Minibinder variants against EsaB/YukD

A phenylalanine on a helix of the target, flanked by leucines and an exposed strand edge, marks the site covered by this 86-residue minibinder. The target is the secretion accessory protein EsaB/YukD from Lactobacillales. All structures here are predicted, and every effect on binding is computed from them rather than measured.

Target sequence: MKNHIEISLEWMGKQVDLAVPSNVTSHRLVDLLSESFKANGQKLPENWHFIVKGKSVALGSGLTLQELGLGNGDILQLVVGEENENI

Starting binder: LNLRRMSAADFDSSKMTLLKRYDKPDNSVEVYKDENGIAKAKVRVAILREGISFLRLFNAGVPGSRADEVLEVAKKEVAELERELQ

Modelled complex:
Amino acid sequence: MKNHIEISLEWMGKQVDLAVPSNVTSHRLVDLLSESFKANGQKLPENWHFIVKGKSVALGSGLTLQELGLGNGDILQLVVGEENENI
Amino acid sequence: LNLRRMSAADFDSSKMTLLKRYDKPDNSVEVYKDENGIAKAKVRVAILREGISFLRLFNAGVPGSRADEVLEVAKKEVAELERELQ
């Protein structure tokens, strides 16, 4: 439980700084962030994923953020819609 | 005493000493001193499941700032961040 990273979530040119667990997959993080924003009266798009600005990482791989090498200062760019898993 | 926001990319707590902290169930303020004697603060609000929280990081920008003064200024940022989340 000590493996939190400080990152930013970027959407429509605005950034929100967050502390998040690094020992979760990207899919789990999306669910956790949606729950957290909703709990604070804010709503993210119903279907979204993210990419990492300036890094090429295999976000759909089932690896954790830590295993993918994400760390403090990374910017997660919110993308509305599902990743290309239906193709 | 003016605290300026800073990027998480520049905030490396592994190279800093924790001087003071103020914790409530859903928010916290931590004051650190970096290797150059400059105070930095981490403000977290809305601490929820898995420790997810909204965050702001601050830099005093000069050495010699007292940790208790930095803490009190940073506590005001809790309310500011909470307002911005609404």

At the start, the binder's fourth strand pairs with the target's strand edge, Ser53 and Leu55 forming backbone hydrogen bonds with target Ala19 and Asp17. Binder Phe54 meets target Phe37, and binder Ile52 lies against target Leu32 and Leu33. Every mutation is in the binder and is made on the running best.

Variant 1. Alanine 46 to glutamine with leucine 85 to tyrosine ranks about level with the start, which remains the running best. Position 46, in the third strand, loses a faint contact with target Asn40. In the binder's helix, Tyr85 gives up a backbone hydrogen bond to target Gln42 and only grazes that area.

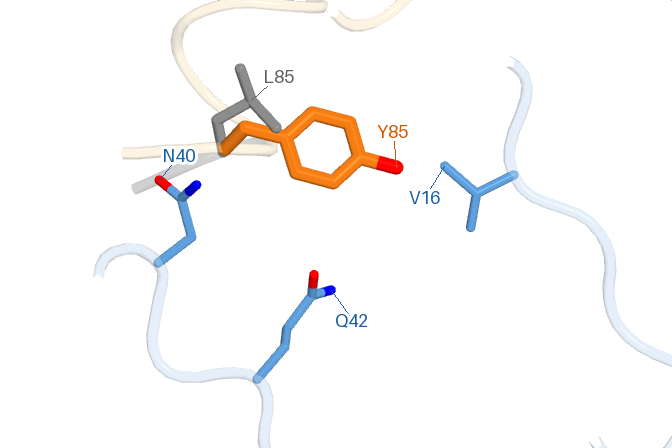
Leucine 85 (gray) to tyrosine (orange) near target Val16, Asn40 and Gln42 (blue), with the old binder laid onto the new pose. Here and below, any dashes link polar atoms that lie close in one sampled model; only those that persist from model to model count as bonds in the text.

Variant 2. Glutamate 50 to tyrosine leaves predicted affinity about unchanged and is not kept. This loop position trades a salt bridge with target Arg28 and a backbone hydrogen bond to target His4 for packing that extends from target Leu32 to Glu35. The gains and losses may cancel.

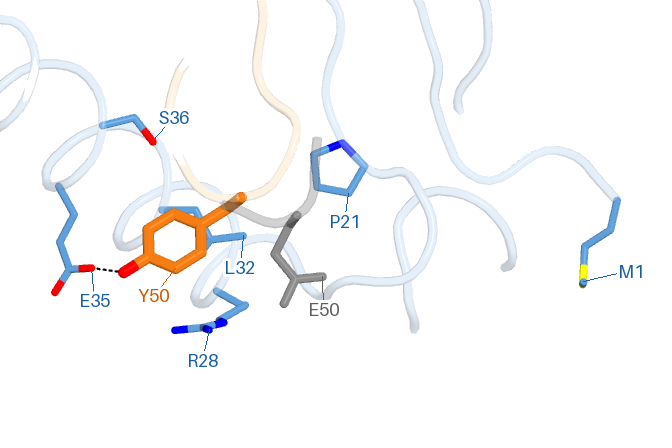
Glutamate 50 to tyrosine, with target Arg28, Leu32, Glu35 and Ser36.

Variant 3. Glutamate 50 to threonine with leucine 85 to tyrosine ranks better and becomes the running best. Thr50 lacks the bridge to target Arg28 but rests on Glu35 and hydrogen-bonds to Ser36 of the target helix. Tyr85 now leans on target Asn40. Closer engagement of that helix may be the benefit, though neither mutation is tested alone.

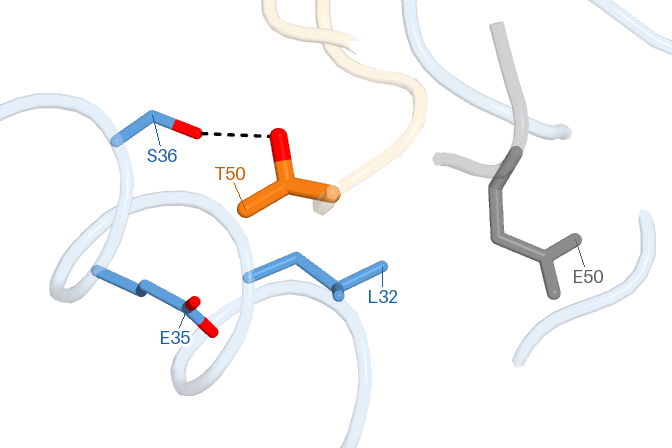
Glutamate 50 to threonine beside target Leu32, Glu35 and Ser36, with the old binder laid onto the new pose.

Variant 4. Arginine 49 to lysine with tyrosine 85 to leucine is computed to be neutral, so the running best stands. In the loop, Lys49 keeps arginine's salt bridge with target Glu35, while Leu85 covers target Asn40 as tyrosine does. Each replacement seems to do its predecessor's job.

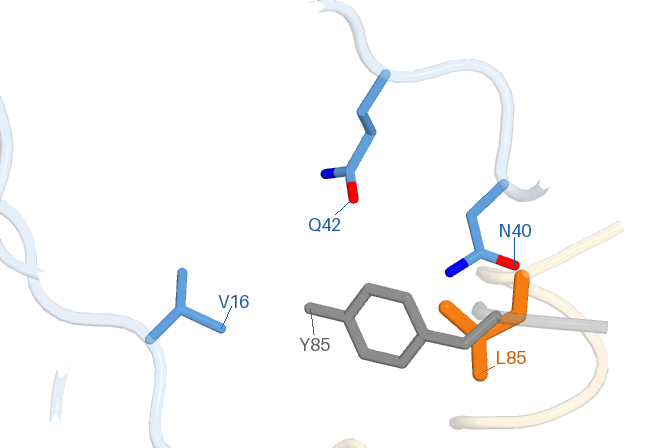
Tyrosine 85 to leucine, with target Val16, Asn40 and Gln42.

Variant 5. Lysine 42 to tyrosine with glycine 51 to leucine ranks far worse and is dropped. In the running best, Lys42 forms a salt bridge with target Glu6, and Gly51 a backbone hydrogen bond to target His4. The variant cannot be placed reliably on the target, so its contacts are unknown. Lost charge pairing and added bulk at a glycine are both plausible causes.

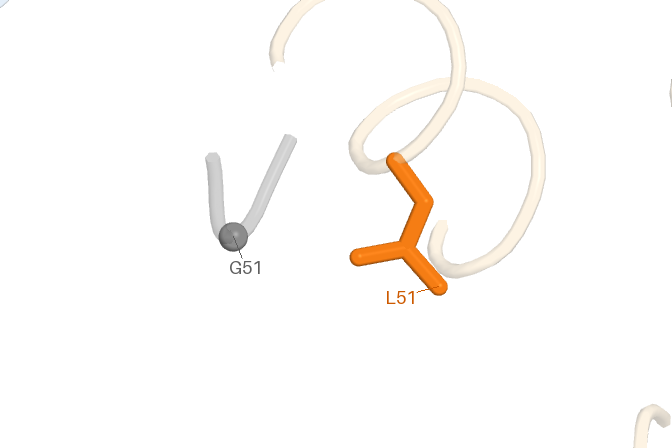
Glycine 51 to leucine, with the variant laid onto the earlier pose and no target residue near enough to draw.

Variant 6. With isoleucine 52 to histidine, predicted affinity falls sharply, and isoleucine stays. Ile52 sits against target Val20, Leu32, Leu33 and Ser36. Histidine hydrogen-bonds to that serine but leaves Leu32, and binder Thr50 loses its hold on the target helix. A polar ring probably suits this largely hydrophobic patch poorly.

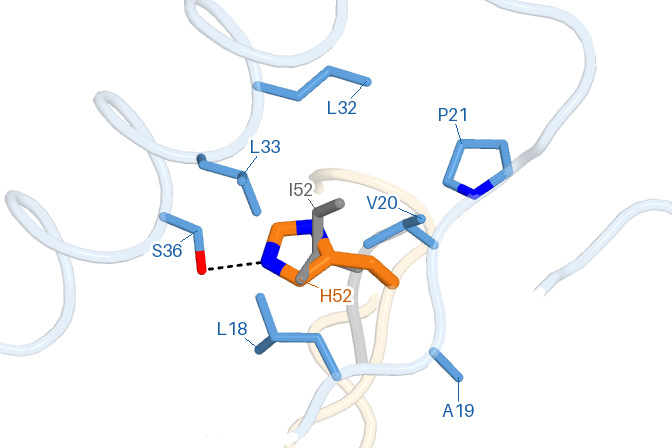
Isoleucine 52 to histidine among target Val20, Leu32, Leu33 and Ser36.

Variant 7. Isoleucine 47 to aspartate with tyrosine 85 to leucine is superior by the score, and both carry forward. Ile47, in the third strand, only brushes target Ser36, whereas Asp47 hydrogen-bonds to it. Position 85 stays on target Asn40. Aspartate is the likelier contributor, since a carboxylate suits a serine hydroxyl and the same return to leucine is part of neutral variant 4.

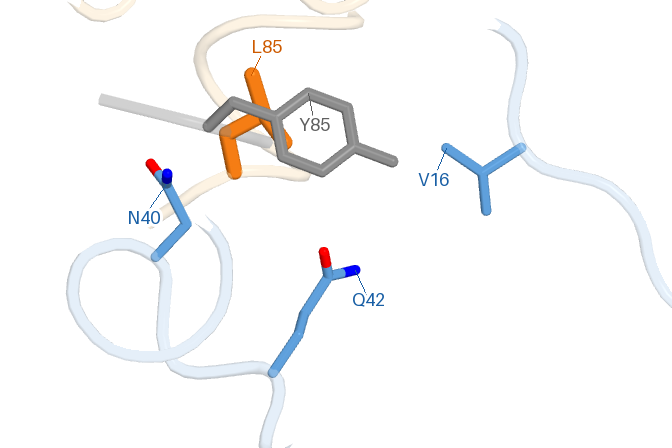
Tyrosine 85 to leucine near target Val16, Asn40 and Gln42.

Variant 8. Arginine 49 to lysine with leucine 57 to phenylalanine makes no clear difference to the ranking, and neither is kept. Lys49 this time loses the salt bridge with target Glu35, while Phe57, in the fourth strand, lies more fully against target Asp17. The changes may offset each other, or both may matter little.

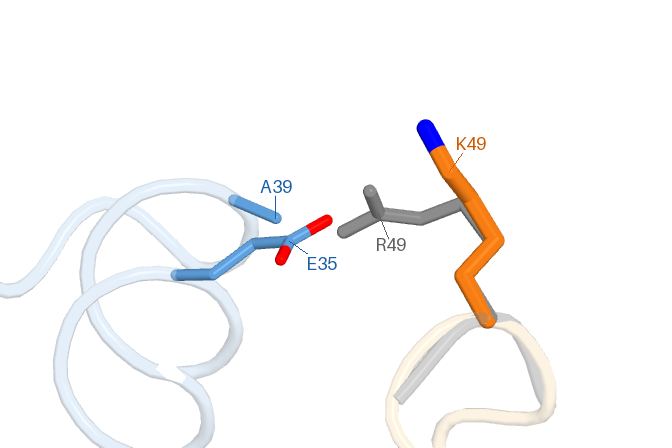
Arginine 49 to lysine, with target Glu35 and Ala39.

Variant 9. Serine 7 to aspartate with leucine 85 to glutamate is computed to be strongly unfavorable and is discarded. Loop position 7 loses a light contact with target Asp17, while Glu85 still lies on target Asn40 and adds a backbone hydrogen bond to it. These contacts do not explain so large a drop. Repulsion from target Asp17 or the cost of partly burying Glu85 could contribute.

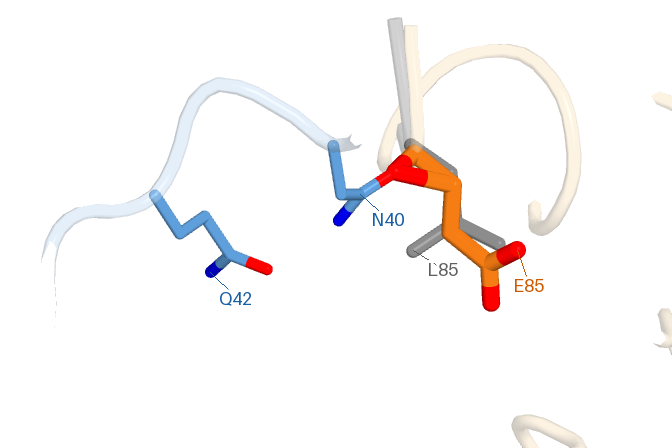
Leucine 85 to glutamate beside target Asn40 and Gln42.

Variant 10. Phenylalanine 54 to methionine with leucine 57 to proline is far inferior by the score and goes no further. Phe54 spans target Val16, Leu18, Ser36 and Phe37, of which methionine reaches only Leu18 and Phe37. Pro57, like leucine, skims target Asp17, but it lacks an amide hydrogen and may distort the strand. Either mutation could be responsible.

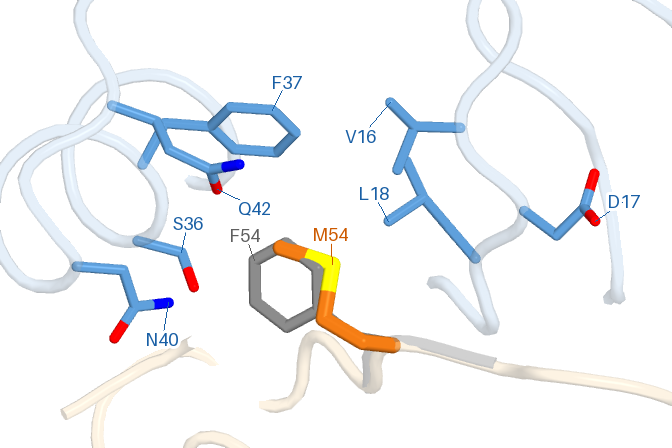
Phenylalanine 54 to methionine among target Val16, Leu18, Ser36 and Phe37.

Variant 11. Alanine 9 to histidine with isoleucine 52 to tryptophan ranks much worse, leaving the running best in place. From its loop, His9 gains a hydrogen bond to the backbone of target Gly73 and contact with target Ile75. Trp52 reaches target Leu29 but leaves Ser36, while binder Thr50, Phe54 and Leu85 all lose contacts on the target helix. The bulky indole may be wedging the surfaces apart.

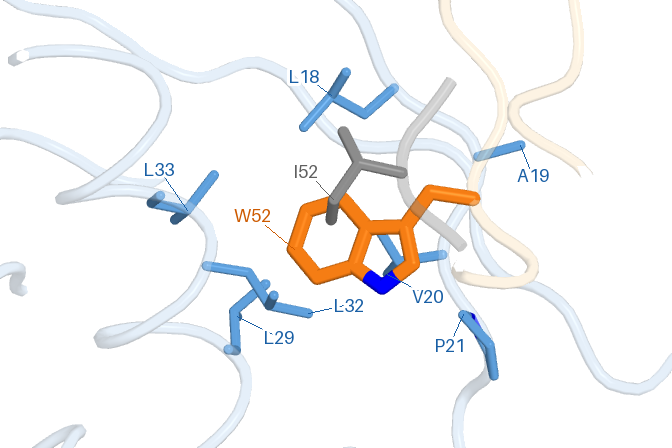
Isoleucine 52 to tryptophan among target Val20, Leu29, Leu32 and Leu33.

Variant 12. With threonine 50 to tyrosine, predicted affinity rises, giving a new running best. Both side chains lie on target Leu32, Glu35 and Ser36, but new hydrogen bonds appear elsewhere: binder Ser7 to target Gln15, binder Asp47 to target Asn40, and a backbone bond from binder Glu84 to target Gln42. Binder Arg49 loses its salt bridge and Ile52 some packing. Because tyrosine brings no gain over glutamate in variant 2, its value seems to depend on context, perhaps on Asp47.

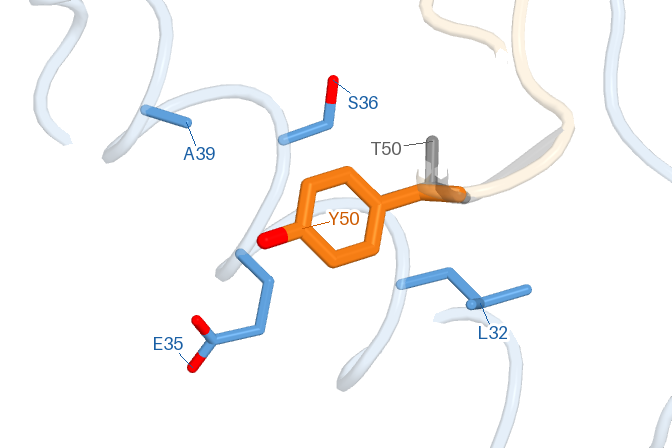
Threonine 50 to tyrosine against target Leu32, Glu35, Ser36 and Ala39.

Variant 13. Methionine 6 to tyrosine with leucine 55 to asparagine is computed to be highly unfavorable and is set aside. Loop position 6 stays at the fringe of target Asp17. Asn55 preserves the backbone pairing with that residue but loses leucine's packing against target Glu6, Leu18 and Ala19. Strand pairing alone appears insufficient without a nonpolar side chain over it.

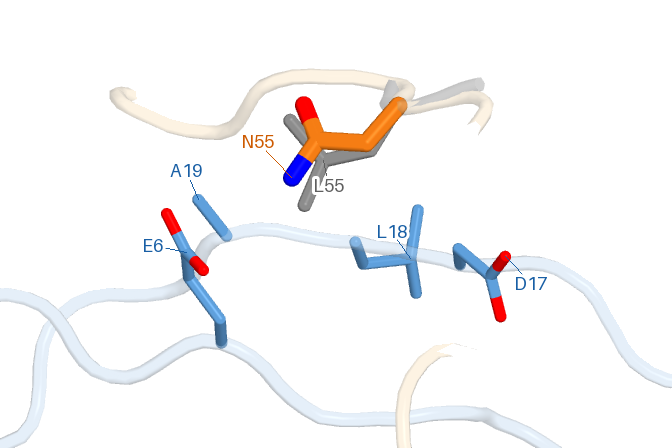
Leucine 55 to asparagine, with target Glu6, Asp17, Leu18 and Ala19.

Variant 14. After aspartate 47 to lysine and leucine 55 to alanine, predicted affinity falls steeply, and neither is retained. The hydrogen bonds from position 47 to target Ser36 and Asn40 vanish, and lysine finds no stable partner. Ala55 keeps the strand pairing but no longer reaches target Glu6 or Ala19. Both losses probably count.

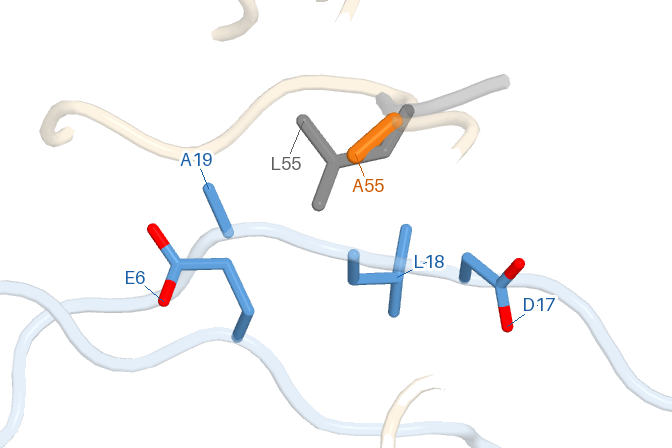
Leucine 55 to alanine, with target Glu6, Asp17, Leu18 and Ala19.

Variant 15. Tyrosine 50 to glutamate with alanine 67 to valine ranks worse and is not adopted. Glu50 remains on target Glu35 and Ser36 but loses Leu32, and it puts one acid beside another. Position 67, in the binder's helix, has no lasting target contact in either form. That points to position 50, although valine could affect the binder's own fold.

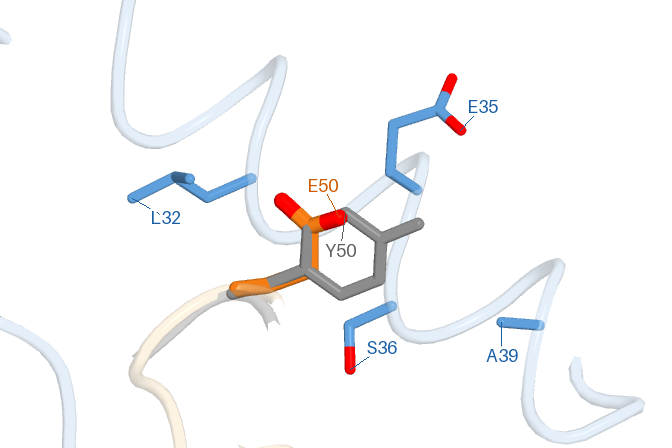
Tyrosine 50 to glutamate against target Leu32, Glu35, Ser36 and Ala39.

Variant 16. Aspartate 47 to asparagine is inferior by the score, so aspartate stays. Asn47 holds the hydrogen bond to target Ser36 but not the one to target Asn40. The two side chains are similar in size, which suggests that a carboxylate, accepting through both oxygens, bridges this pair better than an amide.

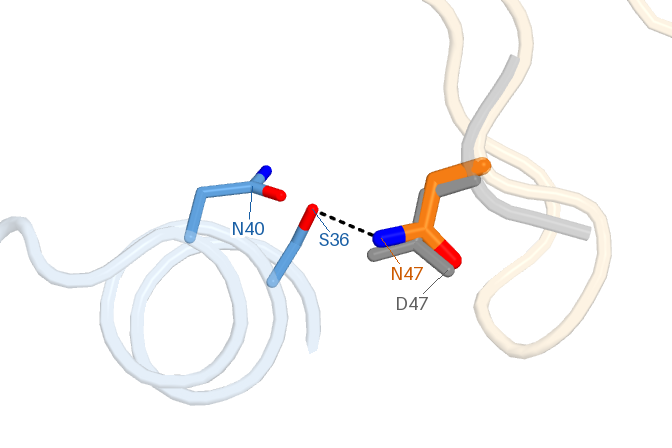
Aspartate 47 to asparagine beside target Ser36 and Asn40.

Variant 17. Leucine 85 to threonine is computed to be unfavorable and is not kept. Leucine rests on target Asn40, which the shorter threonine scarcely reaches. Lost packing is the likely cost, and a beta-branched residue may also suit the binder's helix less well.

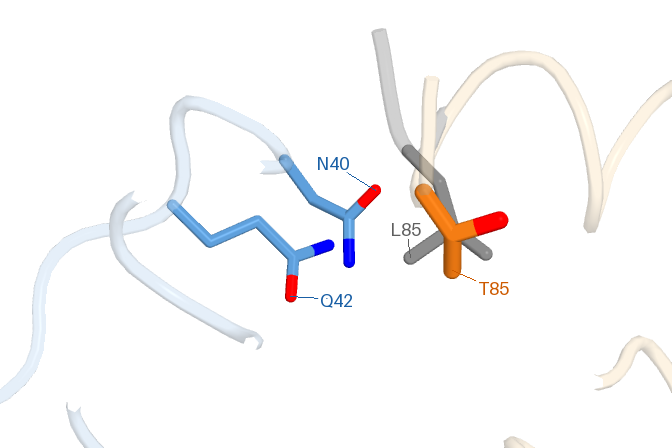
Leucine 85 to threonine beside target Asn40 and Gln42.

The overall best is variant 12, which ranks far better than the start and has a confidently predicted interface. Its net mutations are isoleucine 47 to aspartate and glutamate 50 to tyrosine.

Final binder: LNLRRMSAADFDSSKMTLLKRYDKPDNSVEVYKDENGIAKAKVRVADLRYGISFLRLFNAGVPGSRADEVLEVAKKEVAELERELQ

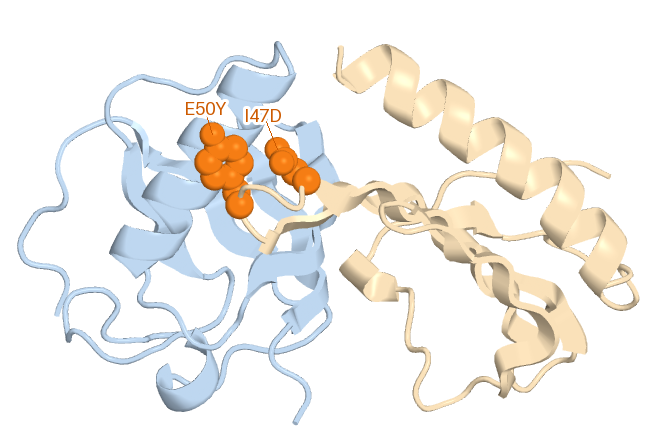
The final complex, with the target pale blue, the binder pale orange and the side chains that differ from the start as orange spheres.

Against this target, the predictions favor a binder strand that pairs with the backbone of target Asp17 and Ala19 and carries well-fitted hydrophobic side chains. These are a medium aliphatic Ile52 against target Leu33, an aromatic Phe54 against target Leu18 and Phe37, and Leu55 across target Glu6, Leu18 and Ala19. The evidence is most direct for position 52, since the other two change only in double mutants.

Along the target helix, the predictions favor Asp47 as a hydrogen-bond acceptor for target Ser36 and Asn40, with Tyr50 alongside it covering target Leu32 and Glu35. Binder position 85 does best with leucine or tyrosine, large enough to rest on target Asn40. It seems prudent to keep Lys42 opposite target Glu6 and glycine at position 51, whereas position 49 accepts either arginine or lysine.

The clearest things to avoid are histidine at binder position 52, asparagine at 47 and threonine at 85. The double mutants also argue, less directly, against tryptophan at 52, small or polar residues at 55, lysine at 47, proline in the pairing strand, and added acids at 7 and 85.